# Antibody changes against a Nitratifractor YlxR domain-containing protein

Target, YlxR domain-containing protein: MPVKKYPIRMCIACRNREPQHTLIRIQFESGQVMPYRGFGRSSYICRSCSQDSKRIKQLSKRFRIQEDVLVKLLKECTTDG

Starting Fv, numbered sequentially along each chain: VH: QVQLVQSGAEVKKPGSSVKVSCKASGGIFIDDSLSWVRQAPGQGLEWMGWIIPVDGATNYAQKFQGRVIITADESSNTAYMELNSLKSEDTAVYYCAKSYYEYGDDGYYEDYGAFDIWGQGTMVTVSS VL: DIVLTQTPLSLPVSLGDQASISCRSSQSLDYSDDYKFLHWYLQKPGQSPKLLIYKASERLSGVPDRFSGSGSGTDFTLKISRVEAEDLGVYFCSQEGLTPEYTFGAGTKLELK

The two are predicted to dock like this:
Amino acid sequence: MPVKKYPIRMCIACRNREPQHTLIRIQFESGQVMPYRGFGRSSYICRSCSQDSKRIKQLSKRFRIQEDVLVKLLKECTTDG
Amino acid sequence: QVQLVQSGAEVKKPGSSVKVSCKASGGIFIDDSLSWVRQAPGQGLEWMGWIIPVDGATNYAQKFQGRVIITADESSNTAYMELNSLKSEDTAVYYCAKSYYEYGDDGYYEDYGAFDIWGQGTMVTVSS
Amino acid sequence: DIVLTQTPLSLPVSLGDQASISCRSSQSLDYSDDYKFLHWYLQKPGQSPKLLIYKASERLSGVPDRFSGSGSGTDFTLKISRVEAEDLGVYFCSQEGLTPEYTFGAGTKLELK
């Protein structure tokens, strides 16, 4: 298969930029965070931040959800491409 | 549109600290970031760090790491920059600024790293 | 650290002249085919900087079309096709790399002859 180009996207936690396929893609809609549904607005979180307890605490505050719920959601999303 | 209003000018002695405030009128969106940028008299611009006010996440320029503390008060839409151990070379106008962003065609939040909204500046003078 | 070098540092002009300001970076600022992390500001005396151009060539809403930005890689240019009195001041380029660490050029003062 030909080498696929991926756009550069920003992690909303640390603001570092990486190729899209290295990031976890999520959706924040009507006050709820969820896995990206294939359409609509999306945001990205890098895998480093998804495993950093300080960043998880900050993101859980931003999204107004419990830390363990956020960690579980991000683990479910780690295989996006 | 957001407007950024900063606290008034300050005169400080070497070795002391200063804390400058920046109030965002018109509201702060969940992903907004604010930066602090300073300008010594007759000199260029120097970035100090950013904060995401909603969750308190920060990043500091290497030069200021250990001397600068950037915080935010969620209830008042106000960010603060505290610079410690002041020296005469810290004499400058201090600005807060907001990053410009858009949503792209695929719904992705695009932050360009460009500052489209600036506070009016706060002159901090450090003299013995 | 990415260093931005602006030339010239002072640019004397007559009103109506074309002006051209260069910004050269120590590293490439092209992070995708169409995404360049180089921006331009104008600071008039006694005022805060104002964003003019983002992503090397995109004019912010309300910026006159006599301003144009171009360039890629390490070499970027801001052009003013017909200088007006309101265009006088100091122009800065800026960049954000793949990490969010921001640097500015030293500035170019656009001033009357």

All structures and binding outcomes here are computed predictions, not measurements.

## Heavy p.Asp106Asn + light p.Glu96Val

Problem: Heavy Asp106 (CDR-H3) grazes target residues including Arg9, Arg25 and Tyr36; light Glu96 (CDR-L3) salt-bridges target Arg17. Is this mutant a weaker or stronger partner?

Solution: Stronger, the prediction says, and both changes stay. Asn106 and Val96 only brush the target. Removing two acids near arginines is an unexpected gain that the contacts do not explain.

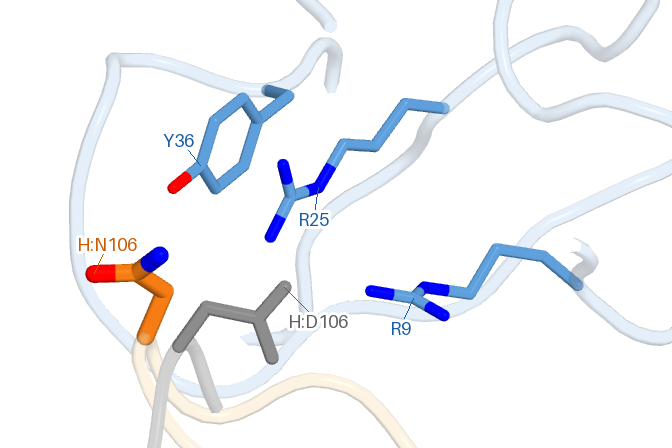
Heavy p.Asp106Asn near target Arg9, Arg25 and Tyr36, with the old side chain gray, the new orange and the target blue. Here and below, any dashes link polar atoms that lie close in one sampled model; the discussion ignores those that don't recur across predictions.

## Heavy p.Ala57Ile + heavy p.Tyr109Trp

Problem: Ala57 (CDR-H2) skims target Arg55 and Gln58. Tyr109 (CDR-H3) packs against target Met10 and Ile12 and pairs backbones with Ser42. Do these changes weaken binding?

Solution: Yes, predicted binding is far weaker. No reliable pose emerges; either larger side chain may crowd the interface.

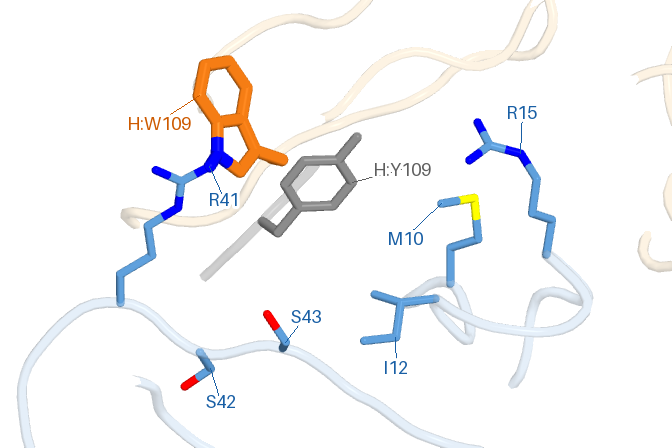
Heavy p.Tyr109Trp near target Met10, Ile12 and Ser42.

## Heavy p.Thr58Ala

Problem: Thr58 (CDR-H2) has no lasting target contact. Does this mutant gain or lose affinity against the best design so far?

Solution: It gains predicted affinity and is kept. Ala58 just reaches target Arg55, while heavy Ile30 now meets target Phe28 and heavy Asn106 gains a backbone hydrogen bond with target Tyr36. The smaller residue may let the loops settle differently.

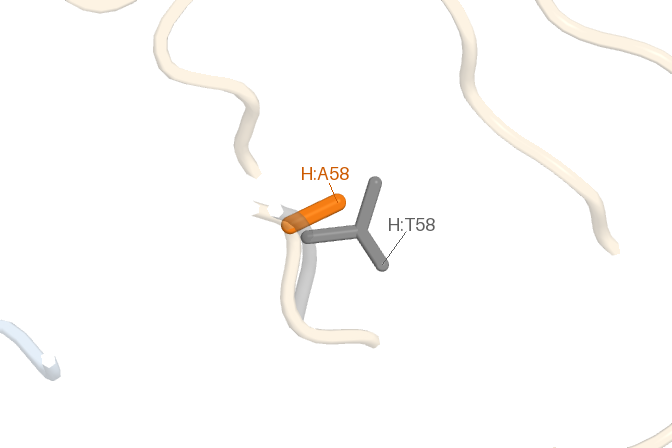
Heavy p.Thr58Ala, with no target residue close enough to draw.

## Heavy p.Ser99Asn + heavy p.Gly104Ser

Problem: In CDR-H3, Ser99 grazes target Arg15 and Gly104 makes no steady contact. Is this pair deleterious to binding?

Solution: Yes, severely so in the model. Their own contacts are unchanged, but heavy Asn106 loses its backbone hydrogen bond with target Arg25, and heavy Tyr109 leaves target Ile12. Either change may distort the loop.

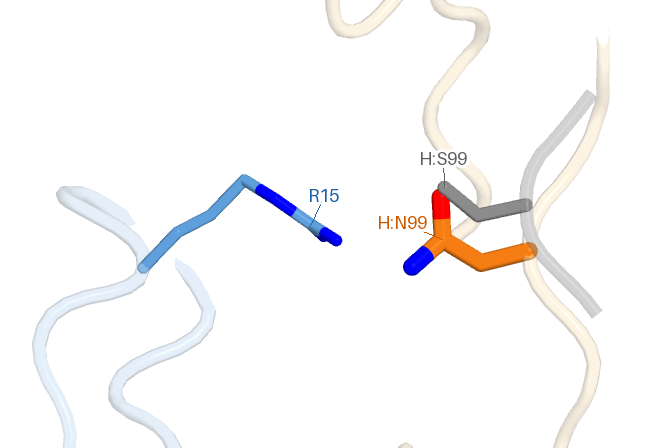
Heavy p.Ser99Asn beside target Arg15.

## Light p.Tyr35Val

Problem: Tyr35 (CDR-L1) rests against target Ile8 and Arg17. If the best design so far acquires valine here, which way does binding move?

Solution: Sharply downward, by prediction. Val35 makes no steady contact, probably lacking the ring's reach. Light Phe37 picks up target Ile8, but heavy Asn106 loses its hydrogen bonds with target Arg25 and Tyr36.

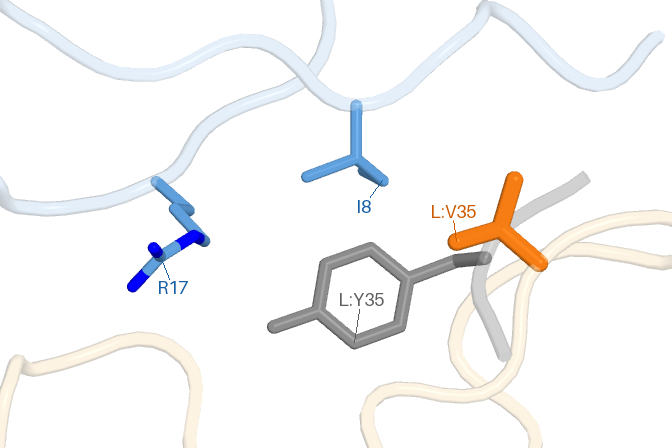
Light p.Tyr35Val with target Ile8 and Arg17.

## Heavy p.Val54Leu + heavy p.Gly107Tyr

Problem: Val54 (CDR-H2) leans on target Arg62; Gly107 (CDR-H3) hydrogen-bonds to target Ser42, backbone to backbone. Is this mutant a weaker or stronger partner?

Solution: Much weaker, the model suggests, with no dependable pose. A ring may not fit where glycine approaches the target strand, though leucine could also be responsible.

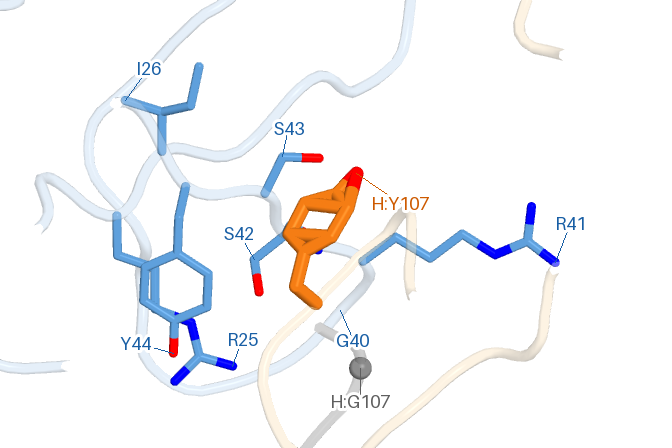
Heavy p.Gly107Tyr, overlaid on the earlier pose, near target Arg25, Ser42 and Tyr44.

## Light p.Leu98Phe

Problem: Leu98 (CDR-L3) lies against target Arg17, and their backbones share a hydrogen bond. Does phenylalanine weaken binding?

Solution: Yes, greatly, as predicted. The mutant cannot be placed confidently. The rigid ring perhaps disturbs that backbone pairing.

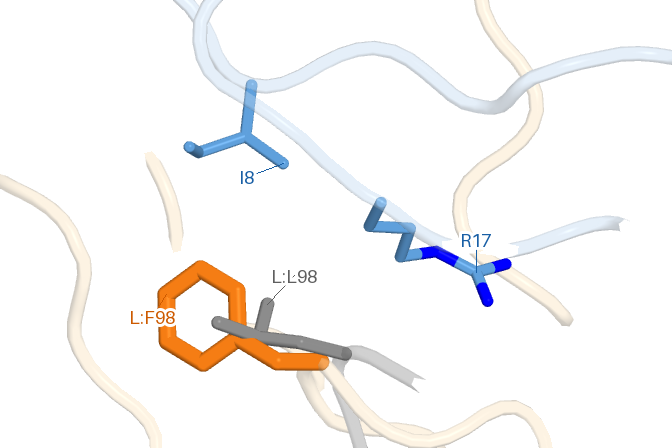
Light p.Leu98Phe near target Ile8 and Arg17.

## Heavy p.Ile52Glu

Problem: Ile52 (CDR-H2) packs against target Arg15 and Arg62. Does this mutant gain or lose affinity?

Solution: It loses much predicted affinity, and its pose is uncertain. Although glutamate complements arginine's charge, this spot seems to need isoleucine's branched, nonpolar shape.

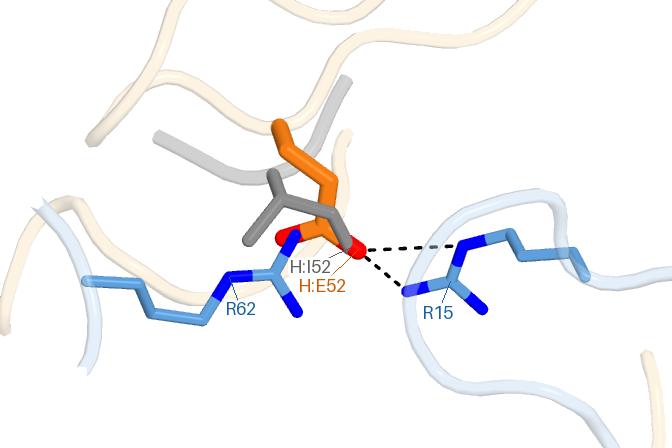
Heavy p.Ile52Glu with target Arg15 and Arg62.

## Heavy p.Ile52Tyr + heavy p.Ala57His

Problem: In CDR-H2, Ile52 contacts target Arg15 and Arg62, and Ala57 now sits against target Gln58. Are these changes deleterious?

Solution: Yes, the computed loss is large, and no trustworthy pose results. Either ring may be too bulky beside the target helix.

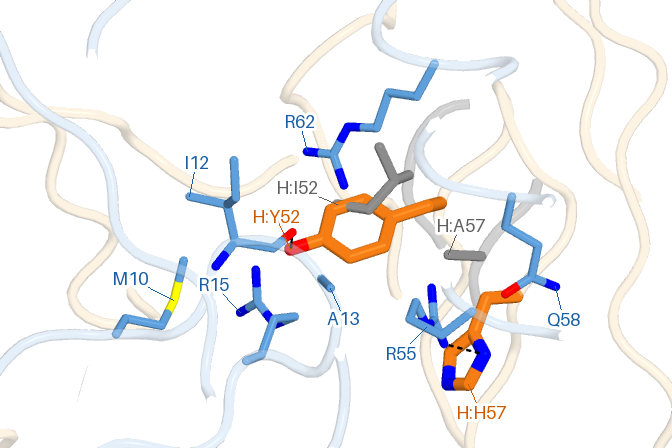
Heavy p.Ile52Tyr + heavy p.Ala57His near target Arg15, Gln58 and Arg62.

## Heavy p.Asp111Gln + light p.Asp30Thr

Problem: Heavy Asp111 (CDR-H3) touches target Met10, salt-bridges Arg15 and makes a backbone hydrogen bond with Arg17. Light Asp30 (CDR-L1) makes one with target Lys5. Which way would these changes move binding?

Solution: Far downward, in the prediction, leaving the pose unresolved. Losing the Arg15 salt bridge is a plausible cause, but both changes remove acids facing basic residues.

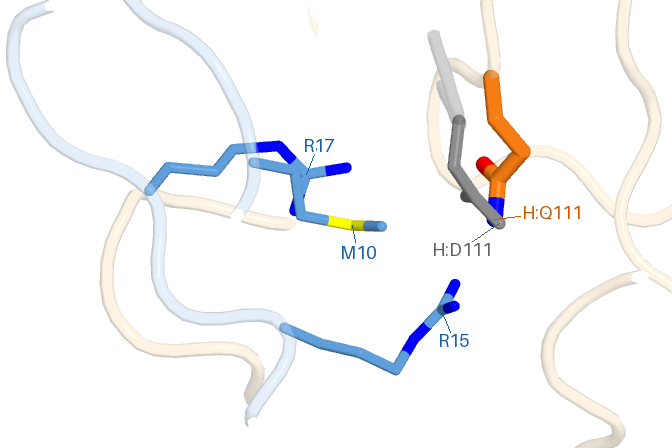
Heavy p.Asp111Gln, overlaid on the earlier pose, with target Met10, Arg15 and Arg17.

## Light p.Val96Gly

Problem: Val96 (CDR-L3) only brushes target Arg17. Is the glycine mutant a weaker or stronger partner?

Solution: Far weaker, by computation, with no credible pose. So light a contact hardly explains this; valine may brace a loop that glycine loosens.

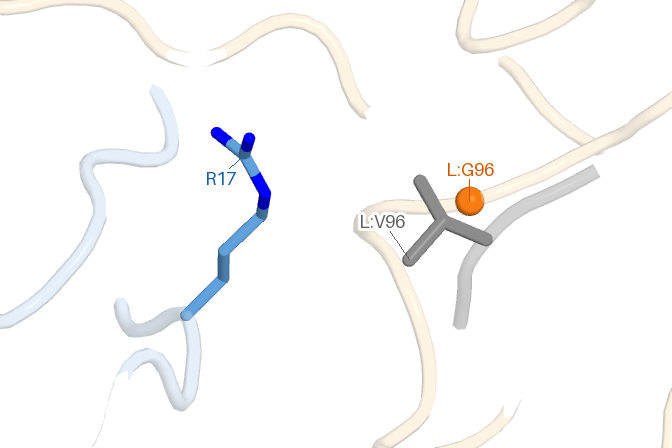
Light p.Val96Gly beside target Arg17.

## Heavy p.Asp111Leu + light p.Tyr35Leu

Problem: Heavy Asp111 engages target Met10, Arg15 and Arg17; light Tyr35 covers target Ile8 and Arg17. Do two leucines weaken binding?

Solution: Yes, modelled binding falls steeply. The pose shifts, Leu111 loses steady contact and Leu35 keeps only Ile8. Heavy Glu110 gains a salt bridge with target Arg17, apparently too little to replace the lost acid and ring.

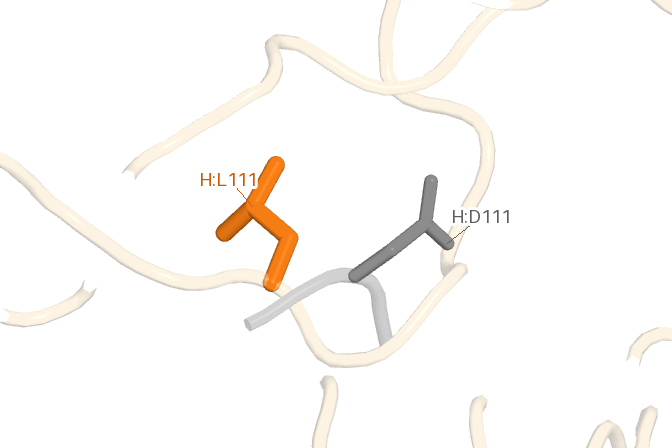
Heavy p.Asp111Leu, with the old binder overlaid on the new pose and no target residue close enough to draw.

## Heavy p.Phe29Ser + heavy p.Tyr108Gln

Problem: Phe29 (CDR-H1) has no steady target contact. Tyr108 (CDR-H3) packs against target Arg9 and Tyr44 and hydrogen-bonds to Arg9. Does this mutant gain or lose affinity?

Solution: It gains predicted affinity, and both changes carry forward. Gln108 keeps the packing without the hydrogen bond, Ser29 stays clear of the target, and light Ser32 replaces light Tyr35 against target Ile8. The ring at 108 seems dispensable, but the contacts leave the gain unexplained.

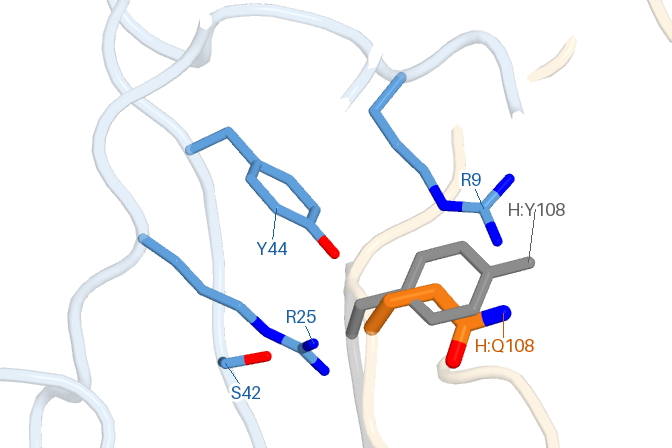
Heavy p.Tyr108Gln near target Arg9 and Tyr44.

## Heavy p.Trp50Arg

Problem: Trp50 (CDR-H2) lies against target Cys14 and Arg15. Is arginine deleterious here?

Solution: Yes, predicted binding suffers badly, and no convincing pose is found. Trading a broad ring for a positive charge probably costs packing and repels Arg15.

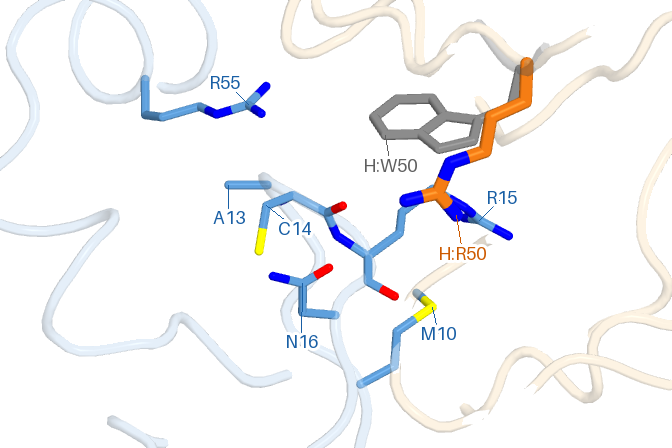
Heavy p.Trp50Arg, overlaid on the earlier pose, near target Cys14 and Arg15.

## Heavy p.Ile52Leu + heavy p.Ser99Ala

Problem: Ile52 packs against target Arg62, and Ser99 skims target Arg15. Where would binding move with these changes?

Solution: Steeply downward, the model indicates. Both contacts persist and the light chain gains others, but heavy Ile30 leaves target Phe63, heavy Ala57 leaves target Gln58 and light Ser32 leaves target Ile8. Altered branching or the missing hydroxyl may unsettle the loops.

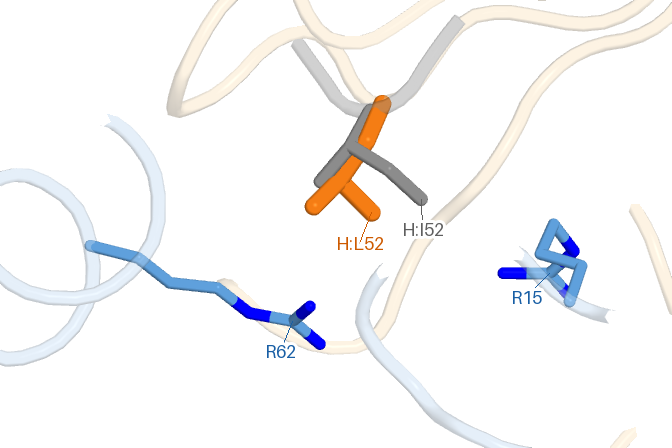
Heavy p.Ile52Leu with target Arg15 and Arg62.

## Heavy p.Phe29Ser + heavy p.Thr58Ala + heavy p.Asp106Asn + heavy p.Tyr108Gln + light p.Glu96Val

These changes make the best design overall, predicted to bind far better than the start, with a confidently modelled interface.

Final sequence: VH: QVQLVQSGAEVKKPGSSVKVSCKASGGISIDDSLSWVRQAPGQGLEWMGWIIPVDGAANYAQKFQGRVIITADESSNTAYMELNSLKSEDTAVYYCAKSYYEYGDNGQYEDYGAFDIWGQGTMVTVSS VL: DIVLTQTPLSLPVSLGDQASISCRSSQSLDYSDDYKFLHWYLQKPGQSPKLLIYKASERLSGVPDRFSGSGSGTDFTLKISRVEAEDLGVYFCSQVGLTPEYTFGAGTKLELK

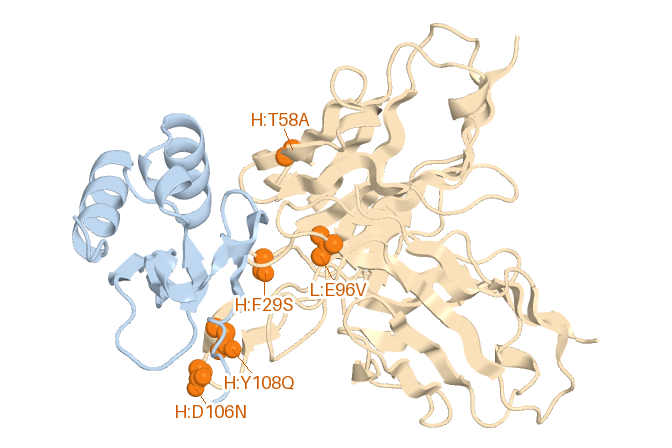
The final complex, target pale blue and binder pale orange, with changed side chains as orange spheres.

## What the predictions favor

Around target Arg15 and Arg17, the predictions favor an acid at heavy 111, tryptophan at heavy 50, leucine at light 98 and valine over glycine at light 96. Tyrosine remains preferred at light 35, despite its fading contact.

Along the target strand at Ser42, they favor backbone pairing through heavy Gly107 and Tyr109, with the latter's ring against target Met10 and Ile12. Heavy 106 and 108 accept neutral amides.

At target Arg62, they favor branched nonpolar residues, heavy Ile30, Ile52 and Val54, beside a salt bridge from heavy Asp55. Small residues suit heavy 57 and 58.

They argue against extra bulk at close contacts, positive charge beside target Arg15, and assuming that every nearby arginine needs an acid. Preferences drawn only from paired changes remain tentative.